# Minibinder variants against a Nisaea RelE/ParE family toxin

The target is a type II toxin-antitoxin system RelE/ParE family toxin from Nisaea.

Target sequence: MKWRLEIDARAAKELRTFPADIKARILRIGELLTEFGPENVGQPHVRHLKDKLWEIRASGRDGIGRALYFITEGRRIVILSVFIKKTRKAPDRETAKAIKRMLDHG

Starting binder sequence: MLEKFKEVLELLNNGKIKEASKVFEDDDYVAILTRYKKDEDYKDLILMVKSKKYGIVYIGLVDSLEEIKEALEFGLKALKEKEEEQ

Predicted starting complex, target first:
């Protein structure tokens, strides 16, 4: 069975405001996760944050997009929140938001 | 090894090869640089490291020699980690 990429509706709304190149690269990395399996796509495009939570990092002309996601049963990869920031660490607020949304998914 | 990657990158960007090219191979692994086509024109290439024992251990997007070098380093690290898991 193939992997599936899903986007939390709130994250999809956040993503609509992104520059087109950053949005495209986030979605491209998401496609790689589904095509090759999340365990095979590596740094610097993805990294583990904590527990079930992972991060896509997508460079564009005007910044670095970040998408927090988790892997759940049924071979589903769910993007929980997206933001643009230049720091190495995900902000605590964005991480907490993603964890809260993750609990909504199960 | 980086010179072979540079040569293949130029051939892919010039359109002389369109998909996959093995850019390094030995007894343990193969490194492949390939253009992954989608509905949209997408200029990023994929670097893949495949272990001959364990299969694919690394996939990364690259669009420059610097990114290829970095991706290869991560791919070989992933290979070493896979071998150590026994």
């Amino acid at each position: 069975m193939k992997w599936r990429l899903e986007i939390d509706a709130r994250a999809a709304k956040e993503l609509r405001t992104f520059p087109a190149d950053i949005k495209a690269r986030i979605l491209r990395i998401g496609e790689l996760l589904t095509e090759f399996g999340p365990e095979n796509v590596g740094q610097p495009h993805v990294r583990h944050l904590k527990d079930k939570l992972w991060e896509i990092r997508a460079s564009g002309r005007d910044g670095i997009g970040r998408a927090l996601y988790f892997i759940t049963e049924g071979r589903r990869i769910v993007i929980l929140s997206v933001f643009i920031k230049k720091t190495r660490k995900a902000p605590d607020r964005e991480t907490a938001k993603a964890i809260k949304r993750m609990l909504d998914h199960g | 090894m980086l010179e072979k990657f540079k040569e293949v990158l130029e051939l892919l960007n010039n359109g002389k090869i369109k998909e996959a090219s093995k850019v390094f191979e030995d007894d343990d692994y193969v490194a492949i640089l390939t253009r992954y086509k989608k509905d949209e024109d997408y200029k990023d290439l994929i670097l893949m490291v495949k272990s001959k024992k364990y299969g694919i251990v690394y996939i990364g997007l690259v669009d420059s020699l610097e990114e290829i070098k970095e991706a290869l380093e991560f791919g070989l690290k992933a290979l070493k980690e896979k071998e150590e898991e026994q």

All structures and binding effects described here are computed predictions that only experiments could confirm.

## 1. Positions 26 and 74

The first candidate changes the binder from D to N at position 26, a strand site without stable target contact, and from F to Y at position 74, a helix site resting against target Q43 and P44. It outperforms the starting design in silico and becomes the reference. Y74 keeps the same partners and N26 gains none, so the contacts neither explain the improvement nor assign it to either mutation.

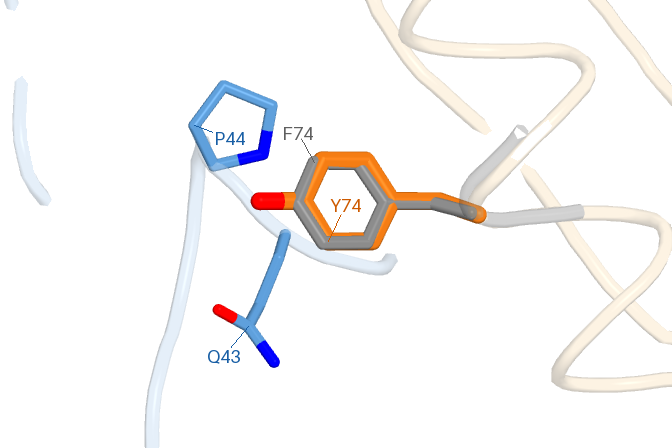
F to Y at position 74 beside target Q43 and P44, with the old side chain gray, the new one orange and target residues blue. Here and below, any dashes link polar atoms that lie close in one sampled model; some don't hold up in repeat predictions, and the text doesn't count them.

## 2. Position 44

The mutation is D to F at position 44, where the loop aspartate forms salt bridges with target R25 and R28. The calculation favors this candidate, making it the new reference. F44 lies against target R28 and L32, while binder D63 pairs with target R25 and binder K43 with target E31. An aromatic ring can cover the flat guanidinium and aliphatic stem of an arginine, which probably contributes more here than exposed ion pairs.

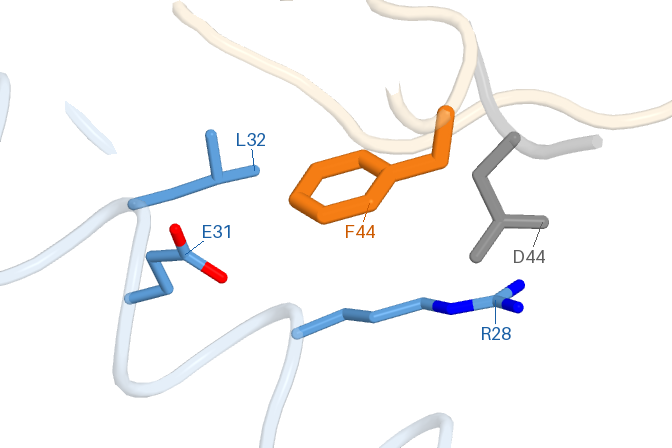
D to F at position 44 near target R28, E31 and L32, with the old binder superposed on the new pose.

## 3. Position 42

Y to L at position 42 replaces a loop residue that has no persistent target contact. The candidate underperforms in silico. L42 also stays off the target, while binder F44 shifts from target L32 to R25. Any effect is probably indirect, perhaps through the loop's conformation.

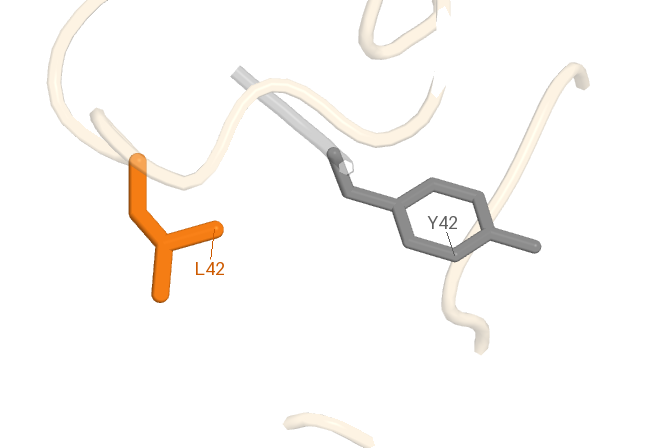
Y to L at position 42, with the old binder superposed on the new pose and no target residue close enough to draw.

## 4. Position 57

This candidate carries V to I at position 57, a strand site that only grazes target N40. The calculation does not distinguish it from the reference, which is retained. I57 is equally marginal, so the added methyl group appears to find little to contact.

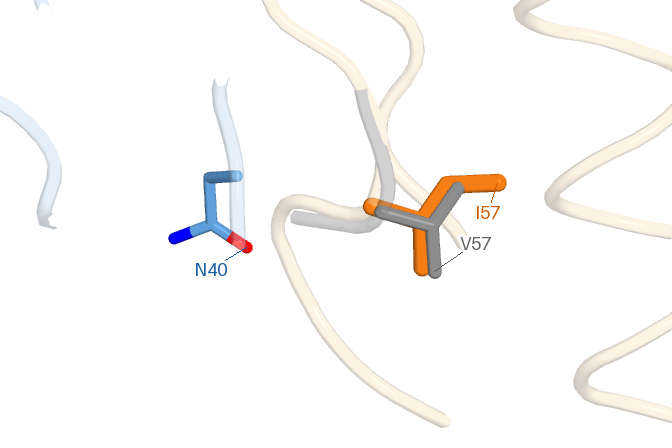
V to I at position 57 beside target N40.

## 5. Position 71

A to V at position 71 alters a helix residue lacking stable contact with the target. The calculation disfavors the change. V71 merely brushes target P44 and H45. A β-branched residue suits a helix less well than alanine, and that cost may exceed the value of such light contact.

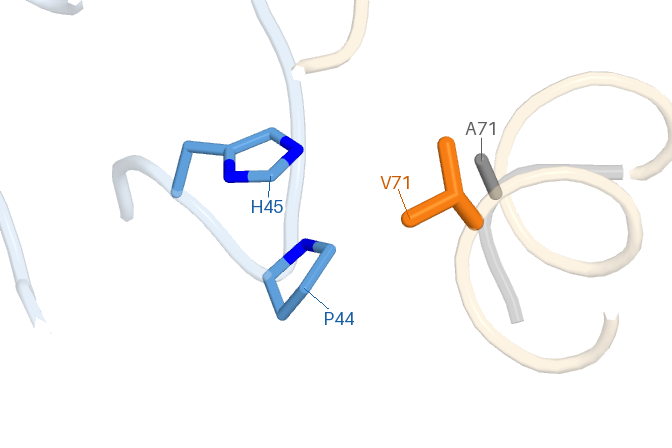
A to V at position 71 near target P44 and H45.

## 6. Positions 44 and 57

F to D at position 44 is combined with V to I at position 57. In the reference, F44 covers target R28 and L32, and V57 skims target N40. This pair underperforms by a wide margin in silico. D44 recovers its salt bridges to target R25 and R28, and I57 remains peripheral. Since the position 57 mutation is neutral alone, loss of the ring is the likelier cause.

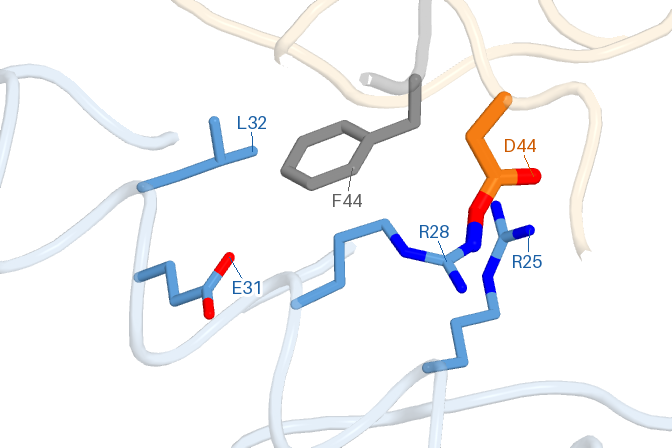
F to D at position 44 among target R25, R28, E31 and L32.

## 7. Positions 42 and 57

Here Y to L at position 42 accompanies V to I at position 57; the tyrosine has no lasting target contact, and the valine lightly touches target N40. The candidate performs on a par with the reference in silico and is not adopted. L42 now reaches target R28 and E31, and binder Y36 hydrogen-bonds to target E31. These gains may offset the penalty in candidate 3, although I57, still marginal, offers no clear reason for them.

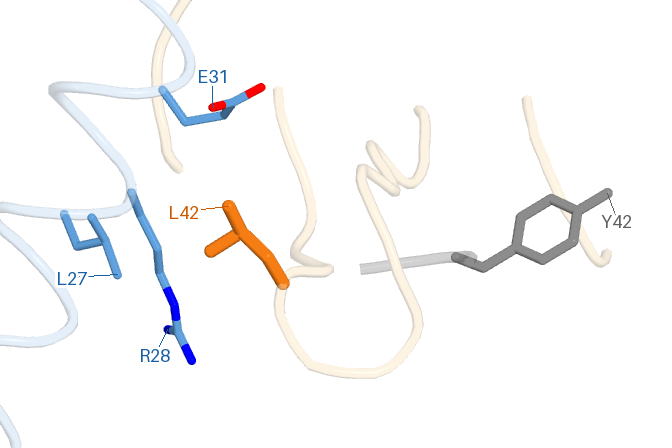
Y to L at position 42 near target L27, R28 and E31, with the old binder superposed on the new pose.

## 8. Position 36

The mutation Y to W at position 36 replaces a loop tyrosine that contacts target E31, E35 and F36 and hydrogen-bonds to E35. It is disfavored by the calculation. W36 sits against target L32, E35 and F36 without that bond, and binder F44 leaves target L32. The missing hydroxyl and bulkier ring may both fit this partly acidic patch less well.

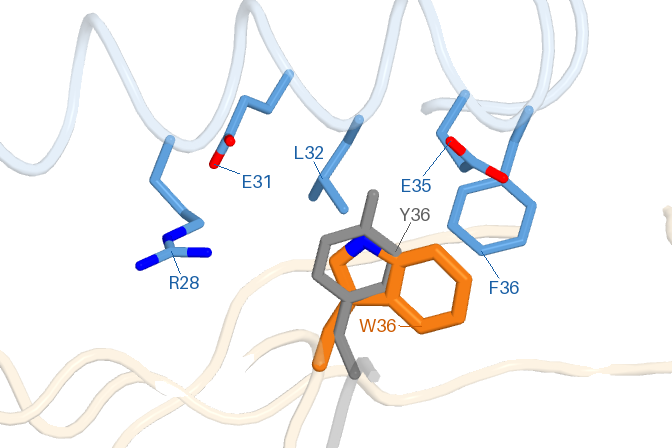
Y to W at position 36 among target R28, E31, L32, E35 and F36.

## 9. Positions 42 and 44

Y to L at position 42, where the tyrosine stays clear of the target, is paired with F to D at position 44, where the ring rests on target R28 and L32. The calculation strongly disfavors the combination. L42 contacts target R28, but D44 scarcely reaches target R25 and R28. Leucine nearby appears unable to replace the ring, and both mutations may contribute to the loss.

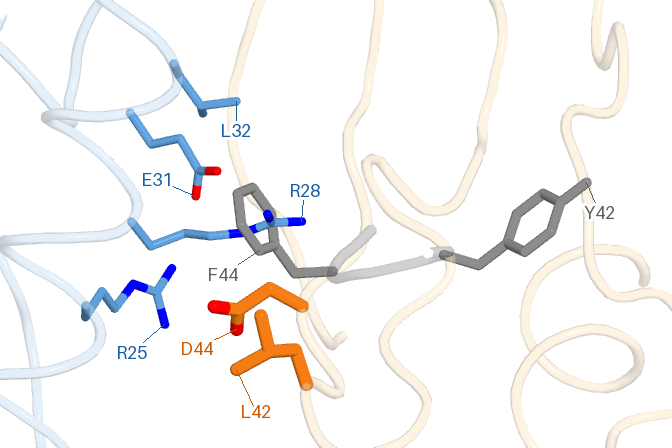
F to D at position 44 and Y to L at position 42, with target R25, R28, E31 and L32.

## 10. Positions 66 and 71

The mutations are E to D at position 66 and A to V at position 71, both helix sites without steady target partners. In silico, the candidate underperforms the reference. D66 makes no stable contact, and V71 again grazes target P44 and H45. Valine alone is already unfavorable in candidate 5, so it could account for this result.

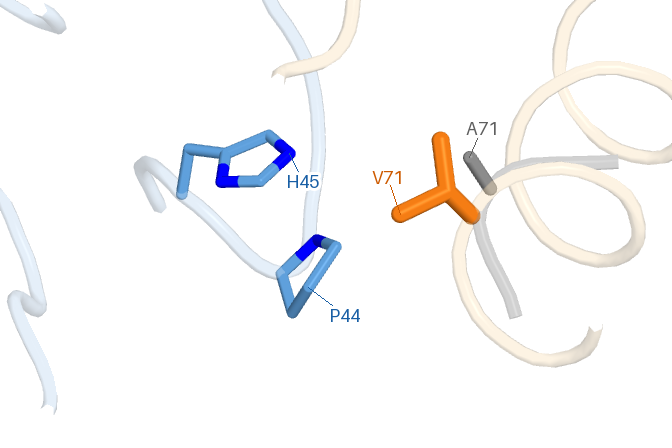
A to V at position 71 beside target P44 and H45.

## 11. Position 59

I to L at position 59 changes a strand residue that contacts target L32, F36, N40 and V41 and makes backbone hydrogen bonds with target N40 and G42. The calculation disfavors leucine. L59 preserves those bonds but loses target L32, and binder I46 loses target F36. The β-branched isoleucine probably suits both the strand and this hydrophobic patch better.

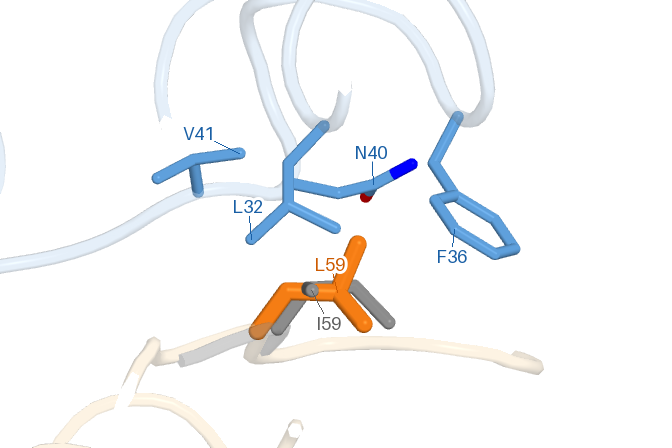
I to L at position 59 against target L32, F36, N40 and V41.

## 12. Position 63

D to A at position 63 replaces a loop aspartate that is salt-bridged to target R25. This candidate outperforms the reference in silico and takes its place. A63 hardly touches R25, but binder D39 now pairs with target R28, binder Y42 settles on target D21 and A24, and binder F44 covers target A24, R25 and R28. Removing the carboxylate may let this loop seat better along the target helix.

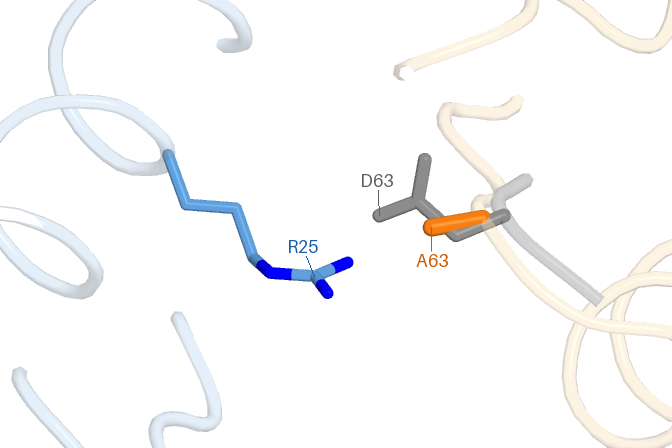
D to A at position 63 beside target R25.

## 13. Position 44

The candidate carries F to H at position 44, whose ring lies over target A24, R25 and R28. The calculation rates the two about equally, and the reference stands. H44 keeps both arginine contacts and hydrogen-bonds to R28, which may compensate for its smaller nonpolar surface and the loss of A24.

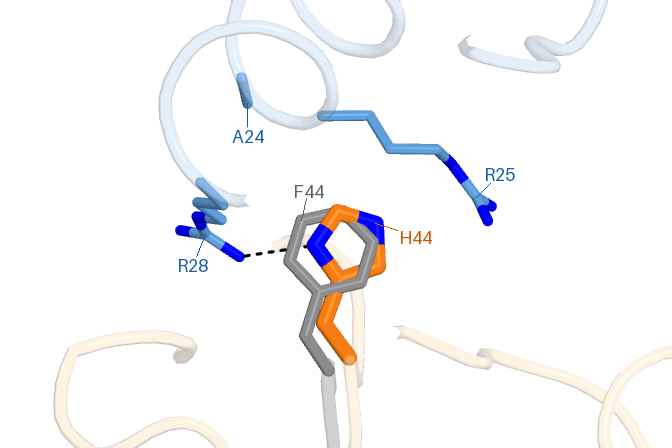
F to H at position 44 near target A24, R25 and R28.

## 14. Positions 44 and 56

F to D at position 44 is joined by I to N at position 56. F44 contacts target A24, R25 and R28, and the loop residue I56 contacts target F36 and N40. The pair underperforms in silico. D44 forms salt bridges to both arginines, N56 disengages, and binder I59 loses its backbone bond to target G42. The result fits the earlier weakness of D44, although N56 may share responsibility.

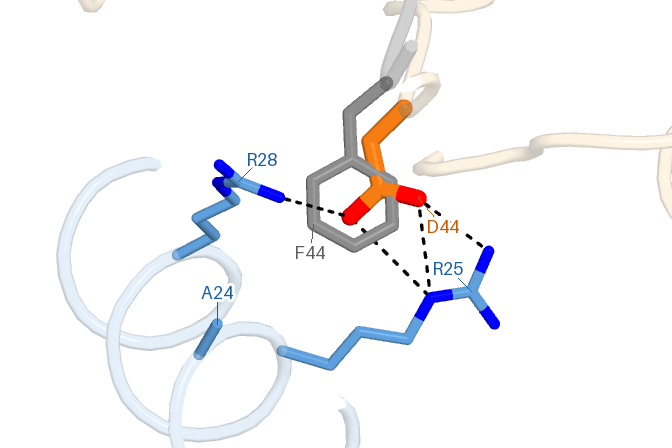
F to D at position 44 near target A24, R25 and R28.

## 15. Position 44

F to Y at position 44 adds a hydroxyl to the ring that spans target A24, R25 and R28. Tyrosine is disfavored by the calculation. Y44 retains only R25, suggesting that the longer side chain cannot sit where phenylalanine and histidine do, in contact with both arginines.

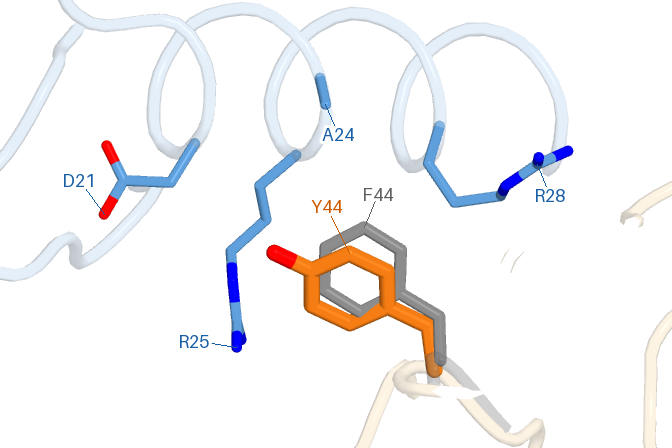
F to Y at position 44 with target D21, A24, R25 and R28.

## 16. Positions 56 and 74

I to R at position 56 is tested with Y to H at position 74. I56 touches target F36 and N40, and Y74 touches target Q43 and P44. Performance in silico is essentially unchanged, so neither mutation is kept. R56 has no stable partner, H74 preserves both contacts, and binder V57 closes on target N40. Unless opposing effects cancel, both sites seem tolerant.

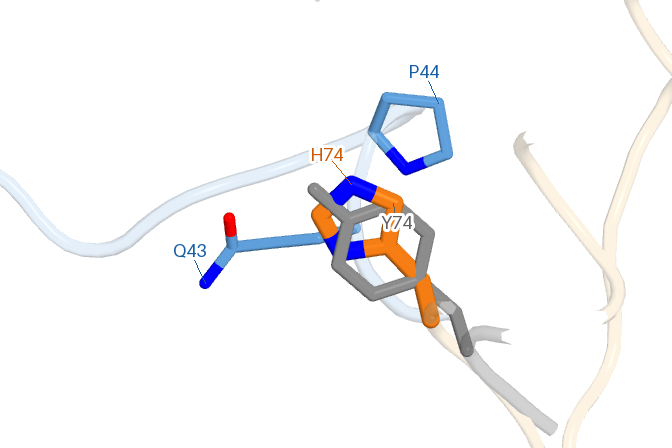
Y to H at position 74 beside target Q43 and P44.

## 17. Position 74

Y to E at position 74 puts a carboxylate in place of the ring beside target Q43 and P44. The calculation shows no clear preference, leaving the reference in place. E74 contacts only Q43, so aromatic packing on P44 from this position appears dispensable.

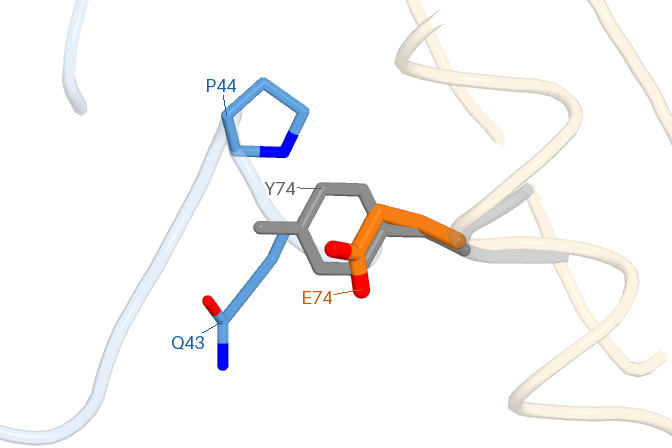
Y to E at position 74 near target Q43 and P44.

## 18. Positions 58 and 70

The mutations are Y to E at position 58 and E to N at position 70. The strand residue Y58 lies on target G42 and hydrogen-bonds to the backbone of target Q43, while the helix residue E70 touches target P44. The candidate underperforms severely in silico. No reliable bound arrangement is predicted, so new contacts cannot be assigned. Replacing a ring with a charge beside the paired backbones is a plausible cause, but neither mutation is tested alone.

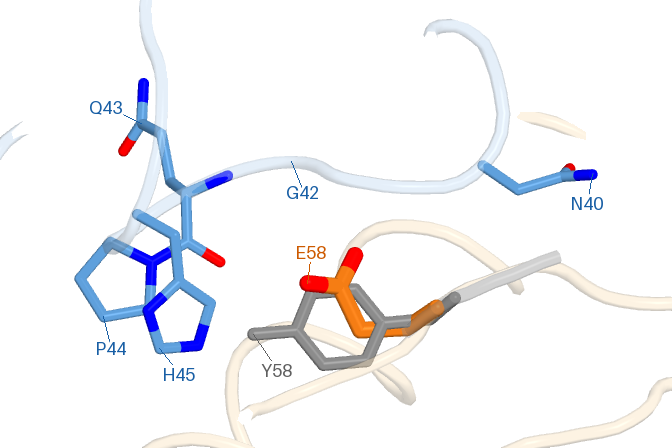
Y to E at position 58 with target N40, G42, Q43, P44 and H45.

## Overall result and target preferences

Candidate 12 is the best design, strongly favored over the start by the calculation, with a confidently predicted interface. It carries D to N at position 26, D to F at position 44, D to A at position 63 and F to Y at position 74.

Final binder sequence: MLEKFKEVLELLNNGKIKEASKVFENDDYVAILTRYKKDEDYKFLILMVKSKKYGIVYIGLVASLEEIKEALEYGLKALKEKEEEQ

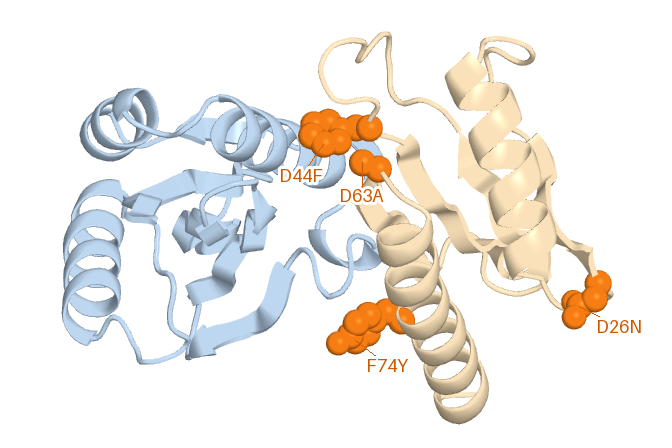
The final complex, with the target pale blue, the binder pale orange and side chains differing from the start as orange spheres.

The predictions favor a binder strand that hydrogen-bonds to the target backbone between N40 and H45, through binder Y58, I59 and L61. Isoleucine is preferred to leucine at position 59, and binder I46, M48 and L61 add nonpolar cover around target I29, L32 and F36. Binder Y58 is best retained, although the evidence comes from a double mutation.

Over target R25 and R28, the calculation favors phenylalanine or histidine at binder position 44, with alanine rather than aspartate at position 63. In the final model, salt bridges to these arginines come from binder E67 and D39. Tyrosine is preferred to tryptophan at binder position 36 and, as a single change, to leucine at position 42.

Binder positions 57 and 74, and possibly 56, appear permissive. The predictions argue against aspartate or tyrosine at position 44, valine at position 71, and changing positions 58 and 70 together to glutamate and asparagine.